# A nanobody against a Psychrobacter surface-adhesin E family protein

Target sequence: MKKLAILAVAGLMSVTASAKNWALISQTSKADFYIDLDSIDFSGRYPQAFIKYAYNQVRMPAADGIKFNEAVVLHQFDCKSRPMRLKSLSVLYKLNGVVAYHVSSPDDWIIYYLGTASEDITKFICSY

Starting nanobody (VHH, 121 residues): EVQLVESGGGLVQAGGFLRLSCELRGSTLDNYLIAWFRQAPGKEREFVAGMLSTPLYGEFVKGRFTISRDNAKSTVYLQMSSLKPEDTAIYFCARRTVPRGGSSGGPKWYWGRGTQVTVSS

The site included target strand residues W22 to I25, Y34 and K52, helical residues L37, D38, F124 and S127, and loop residues such as I40, F42 and Y128. Numbering is sequential along each chain and follows no antibody scheme. All structures and binding outcomes here were computed predictions, not measurements.

Each design was made from the best one so far, called the reference, and compared with it. Mutations were carried forward only when a design became the new reference.

## The CDR loops across the site

The first design combined L to V at position 33 with E to D at position 59. Binding-wise, this variant was predicted to be severely impaired. Binder L33 had rested against target L37, while E59 had made a hydrogen bond to target Y34 and a salt bridge to target K52. Shorter side chains may have fallen out of reach, but the variant could not be placed reliably, and neither mutation could be blamed alone.

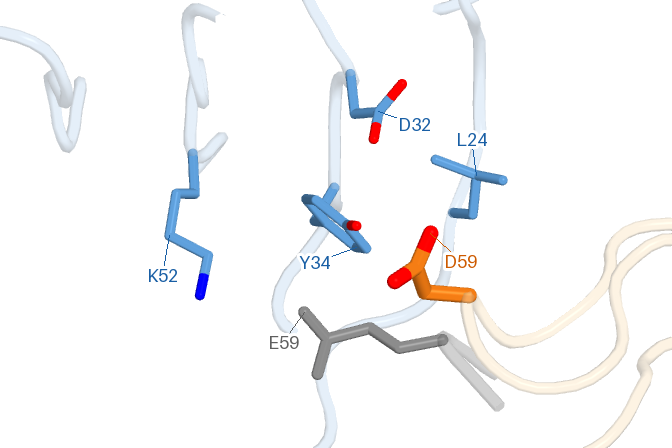
E to D at position 59 near target L24, D32, Y34 and K52, with the old side chain gray, the new one orange and target residues blue. In every panel, a dashed line is a polar contact in that particular model; the text follows the consensus of the predictions, so the two can differ.

For the variant with R to F at position 96, the interface was predicted to bind worse. Binder R96 had hydrogen bonded to the target backbone at L37 and I40. A phenyl ring cannot make those bonds and may have fitted poorly, though no dependable pose emerged to show this.

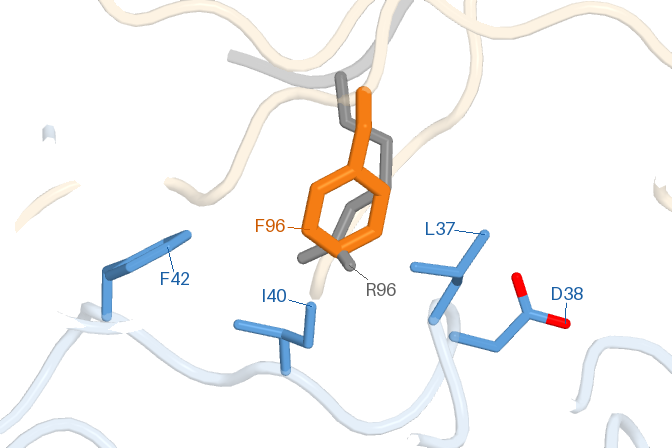
R to F at position 96, laid onto the earlier pose, with target L37, D38, I40 and F42.

L to R at position 52, together with G to K at position 106, improved predicted affinity. Binder L52 had lain against target F124 and Y128, whereas R52 touched only Y128; position 106 had no lasting contact before or after. Elsewhere, binder E59 reached target W22, R96 traded its bond to target I40 for a salt bridge with D38, and R100 left target Y128. This comparison could not separate the two mutations, and both entered the new reference.

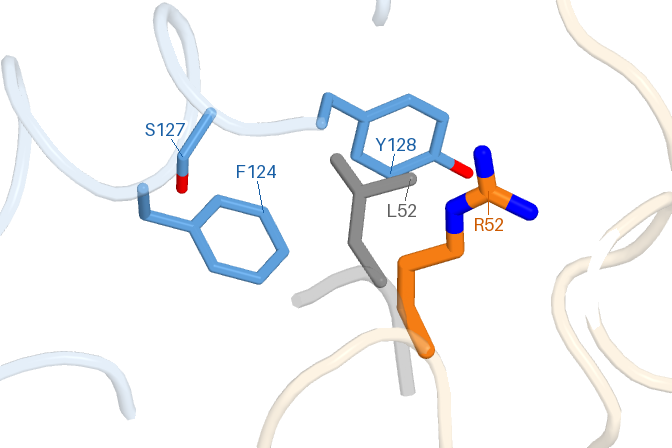
L to R at position 52, with target F124, S127 and Y128.

In silico, G to D at position 58 plus G to L at position 101 lowered affinity sharply. Binder G58 had only grazed target W22, and G101 had grazed target F42 and S43. The variant had no trustworthy pose. Glycine permits tight turns and close approaches, so either replacement might have strained a loop or crowded the target.

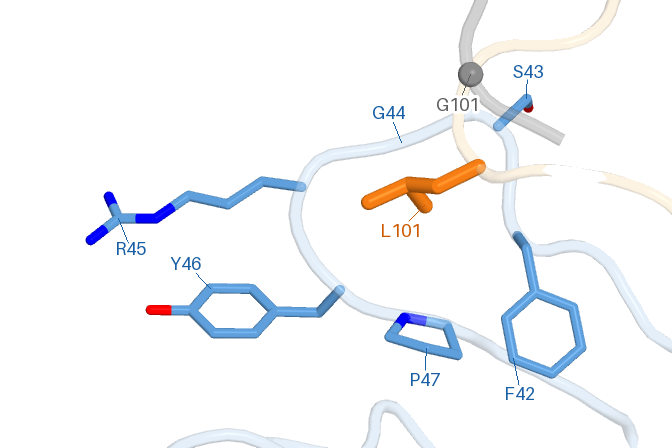
G to L at position 101, laid onto the earlier pose, with target F42 through P47.

Our model estimated that Y to R at position 57 diminished binding. The main-chain hydrogen bond to target L24 survived, but neighboring binder L56 lost contact with target A23. Although position 57 bonded through its backbone, its side chain may have helped set the shape of CDR2.

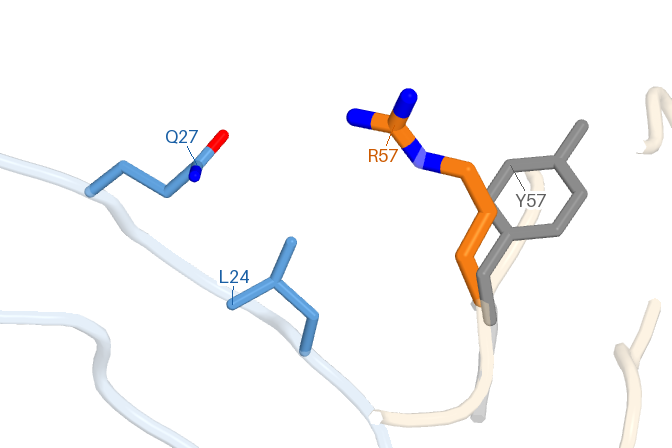
Y to R at position 57, with target L24 and Q27.

## CDR3 and the surface around target L37, D38 and F42

Binding-wise, the variant with R to L at position 96 was predicted to be improved. Arginine had engaged target D38 through packing, a salt bridge and a hydrogen bond to its backbone; leucine merely brushed target L37 and Y128. However, binder R52 gained hydrogen bonds to the target backbone at F124 and S127, and binder N31 gained one at S127. Leucine may have let the other loops settle more favorably. This design became the reference.

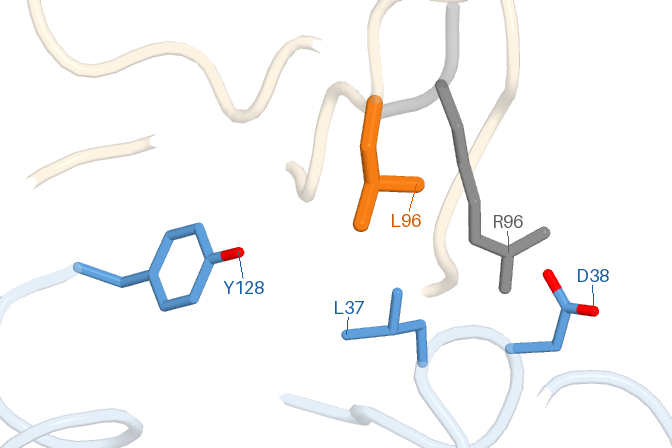
R to L at position 96, with target L37, D38 and Y128.

With P to Y at position 107, the modelled interface bound worse. Proline had rested on target D38. Tyrosine packed against both L37 and D38 and hydrogen bonded to them, but binder G105 lost its main-chain bond to target F42. The loop shape supported by proline was perhaps worth more than the added contacts.

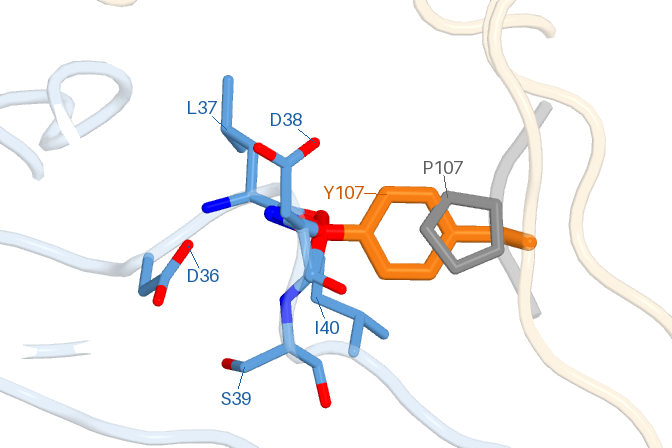
P to Y at position 107, with target D36 through I40.

L to V at position 96 greatly weakened predicted affinity. Valine kept the glancing contact with target Y128 but not the one with L37, and binder N31 lost its bond to target S127. Since arginine and phenylalanine had also been less favorable, leucine's particular size and shape seemed to matter, perhaps as a spacer between loops.

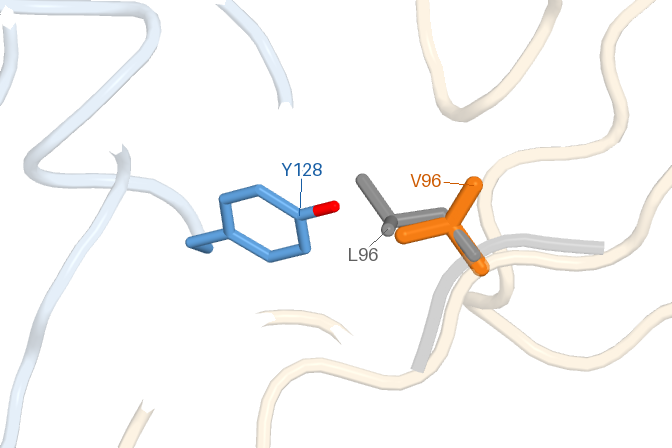
L to V at position 96 beside target Y128, with the old binder laid onto the new pose.

In silico, V to W at position 98 lowered affinity. Both side chains sat against target I40, F42 and Y128, so the larger ring found no new partner. Binder R52 gained a hydrogen bond to target Y128, but it and N31 both lost their bonds to the backbone of target S127. The extra bulk may have displaced that neighboring network.

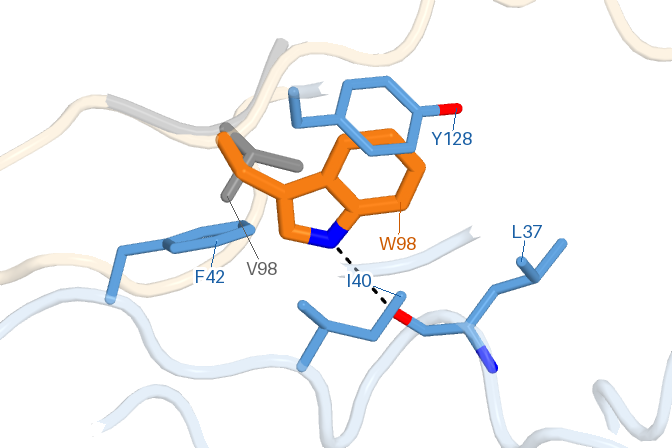
V to W at position 98, with target L37, I40, F42 and Y128.

## The target's C-terminal end

Our model estimated that R to L at position 52, restoring the starting residue, greatly diminished binding. Arginine had hydrogen bonded to the backbone of target F124 and S127 and to the S127 side chain, while lying against Y128. Leucine offered only packing against F124 and Y128. Binder N31 also lost target S127, and E59 lost target W22. This single mutation isolated the value of R52 in this reference, probably as a hydrogen bond donor to the carbonyls exposed where a helix ends.

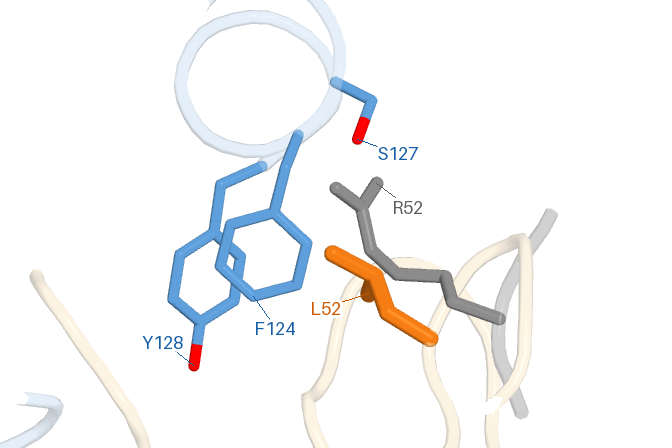
R to L at position 52, with target F124, S127 and Y128.

Binding-wise, the variant with R to Y at position 100 was predicted to be impaired. In the reference, arginine had leaned on target F42 and hydrogen bonded to the backbone of Y128. Tyrosine only packed against Y128. A long, positive side chain plausibly suited the end of the target chain better.

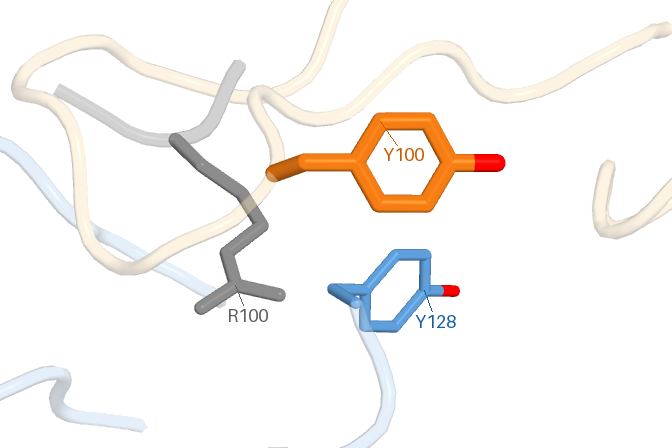
R to Y at position 100 beside target Y128, with the old binder laid onto the new pose.

For the variant pairing R to K at position 52 with G to L at position 105, the interface was expected to bind worse. Lysine retained the positive charge, the bond to the target S127 side chain and the contact with Y128, but neither bond to the backbone. Position 105 lost its main-chain bond to target F42, and binder P107 left target D38. Arginine's forked tip can bridge acceptors more readily than lysine's amine, although either mutation could have caused the decline.

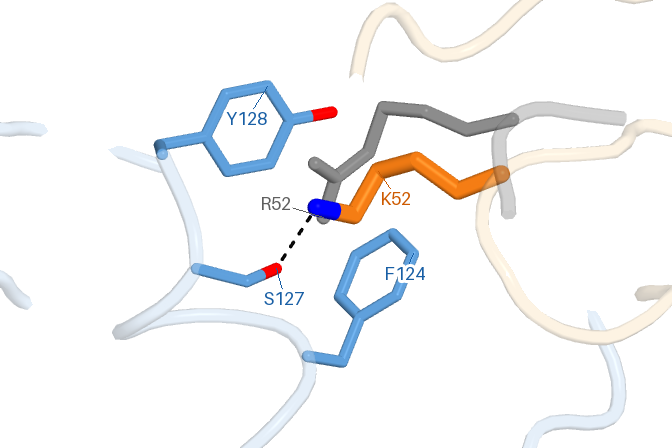
R to K at position 52, with target F124, S127 and Y128.

## The target strands and their surroundings

G to L at position 58, combined with W to R at position 109, weakened predicted affinity by a wide margin. Binder G58 had lightly touched target W22, while W109 had covered target L37 and hydrogen bonded to D38. Tryptophan suits such neighbors by offering both a nonpolar face and a donor. With no reliable pose, its loss could not be distinguished from crowding at position 58.

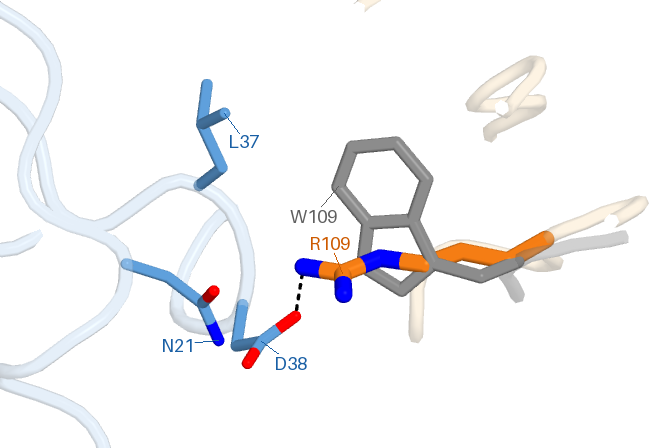
W to R at position 109, with target N21, L37 and D38.

In silico, E to Y at position 59 plus P to Y at position 99 lowered affinity. Binder E59 had contacted target W22 and Y34 and paired with the charge of target K52; Y59 met target Q27 instead. Position 99 lost its faint contact with target F42. The nanobody shifted: its F37 gained target A23 and L37, its E44 gained Y34, its F47 left N21 and A23, and its N31 left S127. Losing either the salt bridge or proline's rigidity could have prompted the move.

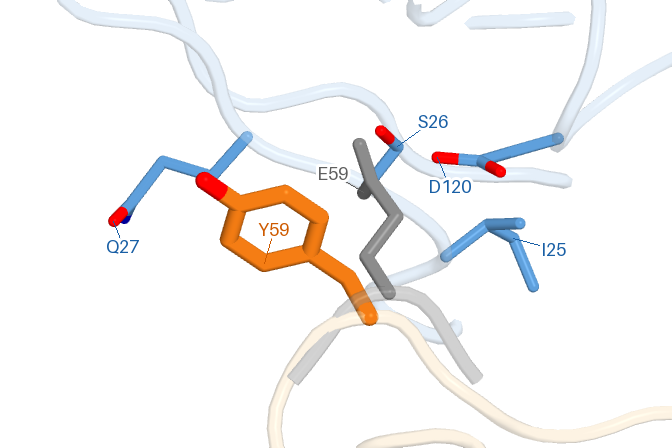
E to Y at position 59 near target I25, S26, Q27 and D120, with the old binder laid onto the new pose.

## CDR1 and CDR2 around target F124

Our model estimated that L to I at position 33, together with R to I at position 52, diminished binding drastically. Binder L33 had spanned target L37 and F124, and R52 had bonded to target F124 and S127. The variant could not be positioned with confidence. Isoleucine's side chain could not have supplied those bonds, but altered branching at position 33 may also have contributed.

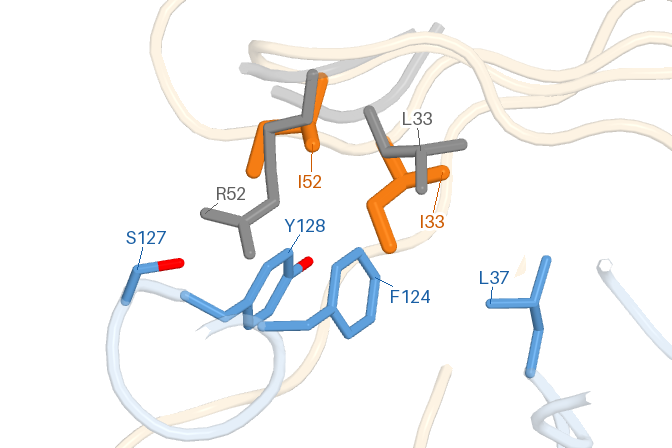
R to I at position 52 and L to I at position 33, with target L37, F124, S127 and Y128.

Binding-wise, the variant with T to I at position 54 was predicted to be improved. Threonine had made no consistent target contact, whereas isoleucine settled against target F124. Binder R52 also gained packing on F124, and P107 reached target I40, although G105 lost its bond to target F42. The larger nonpolar side chain probably helped bury the F124 ring. This design became the reference.

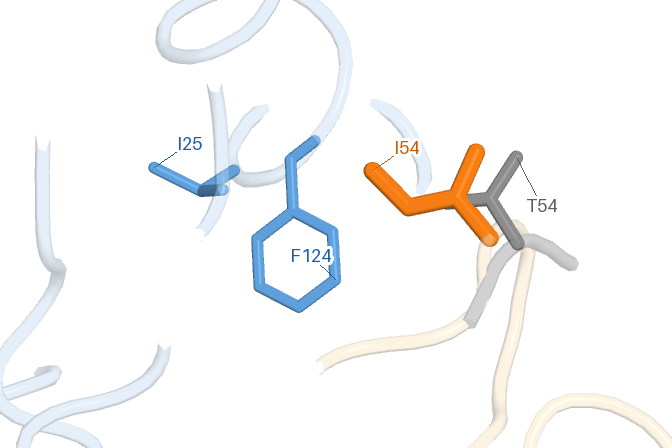
T to I at position 54, with target I25 and F124.

With R to A at position 52, the modelled interface bound worse. Arginine's hydrogen bonds and packing across target F124, S127 and Y128 shrank to a slight touch on F124. Binder N31 lost target S127, and P107 lost target I40. Target Y128 instead bonded to the backbone of binder L33 and L96 and packed against L33, which may have partly offset the loss.

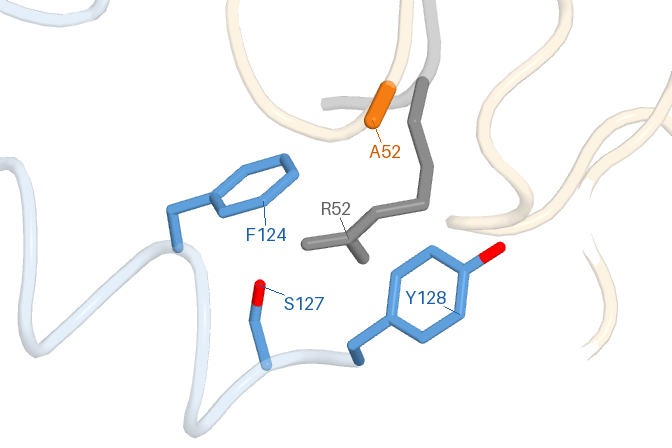
R to A at position 52, with target F124, S127 and Y128.

## The interface as a whole

The best design was the one that introduced T to I at position 54. It also carried L to R at position 52, R to L at position 96 and G to K at position 106. It was predicted to bind far better than the start, with a confidently modelled interface.

Its sequence: EVQLVESGGGLVQAGGFLRLSCELRGSTLDNYLIAWFRQAPGKEREFVAGMRSIPLYGEFVKGRFTISRDNAKSTVYLQMSSLKPEDTAIYFCARLTVPRGGSSGKPKWYWGRGTQVTVSS

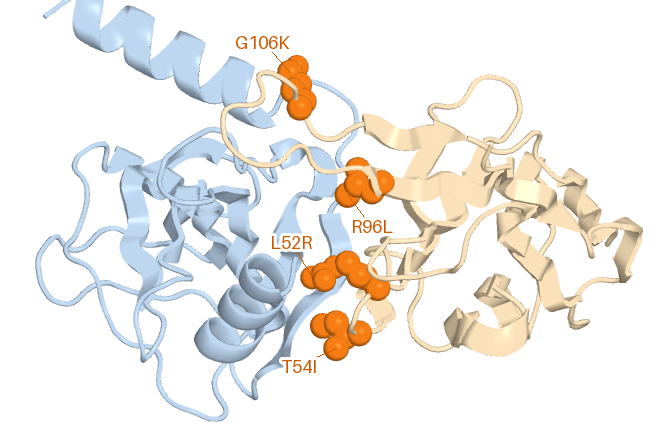
The whole final complex, with the target pale blue, the binder pale orange and side chains that differ from the start as orange spheres.

At the target's C-terminal end, the predictions favored hydrogen bond donors aimed at the backbone: arginine at binder positions 52 and 100, accompanied by N31. Around them they favored aliphatic side chains of a particular size, with I54 joining L56 on target F124, leucine at position 96, and compact V98 against target F42 and Y128.

The favored interface also kept binder L33, F47 and W109 on target L37, Y57 along the backbone of target L24, acidic E59 opposite target K52, and P107 beside target D38. Support for L33, E59, W109 and the loop glycines was less direct because they were changed only in paired mutations, and any benefit of K106 was never isolated.

The predictions argued against stripping the donors from position 52, shortening leucine to valine at 96, or placing arginine at 57. They also disfavored the aromatic replacements tried at 96, 98, 100 and 107, even where a ring added contacts of its own.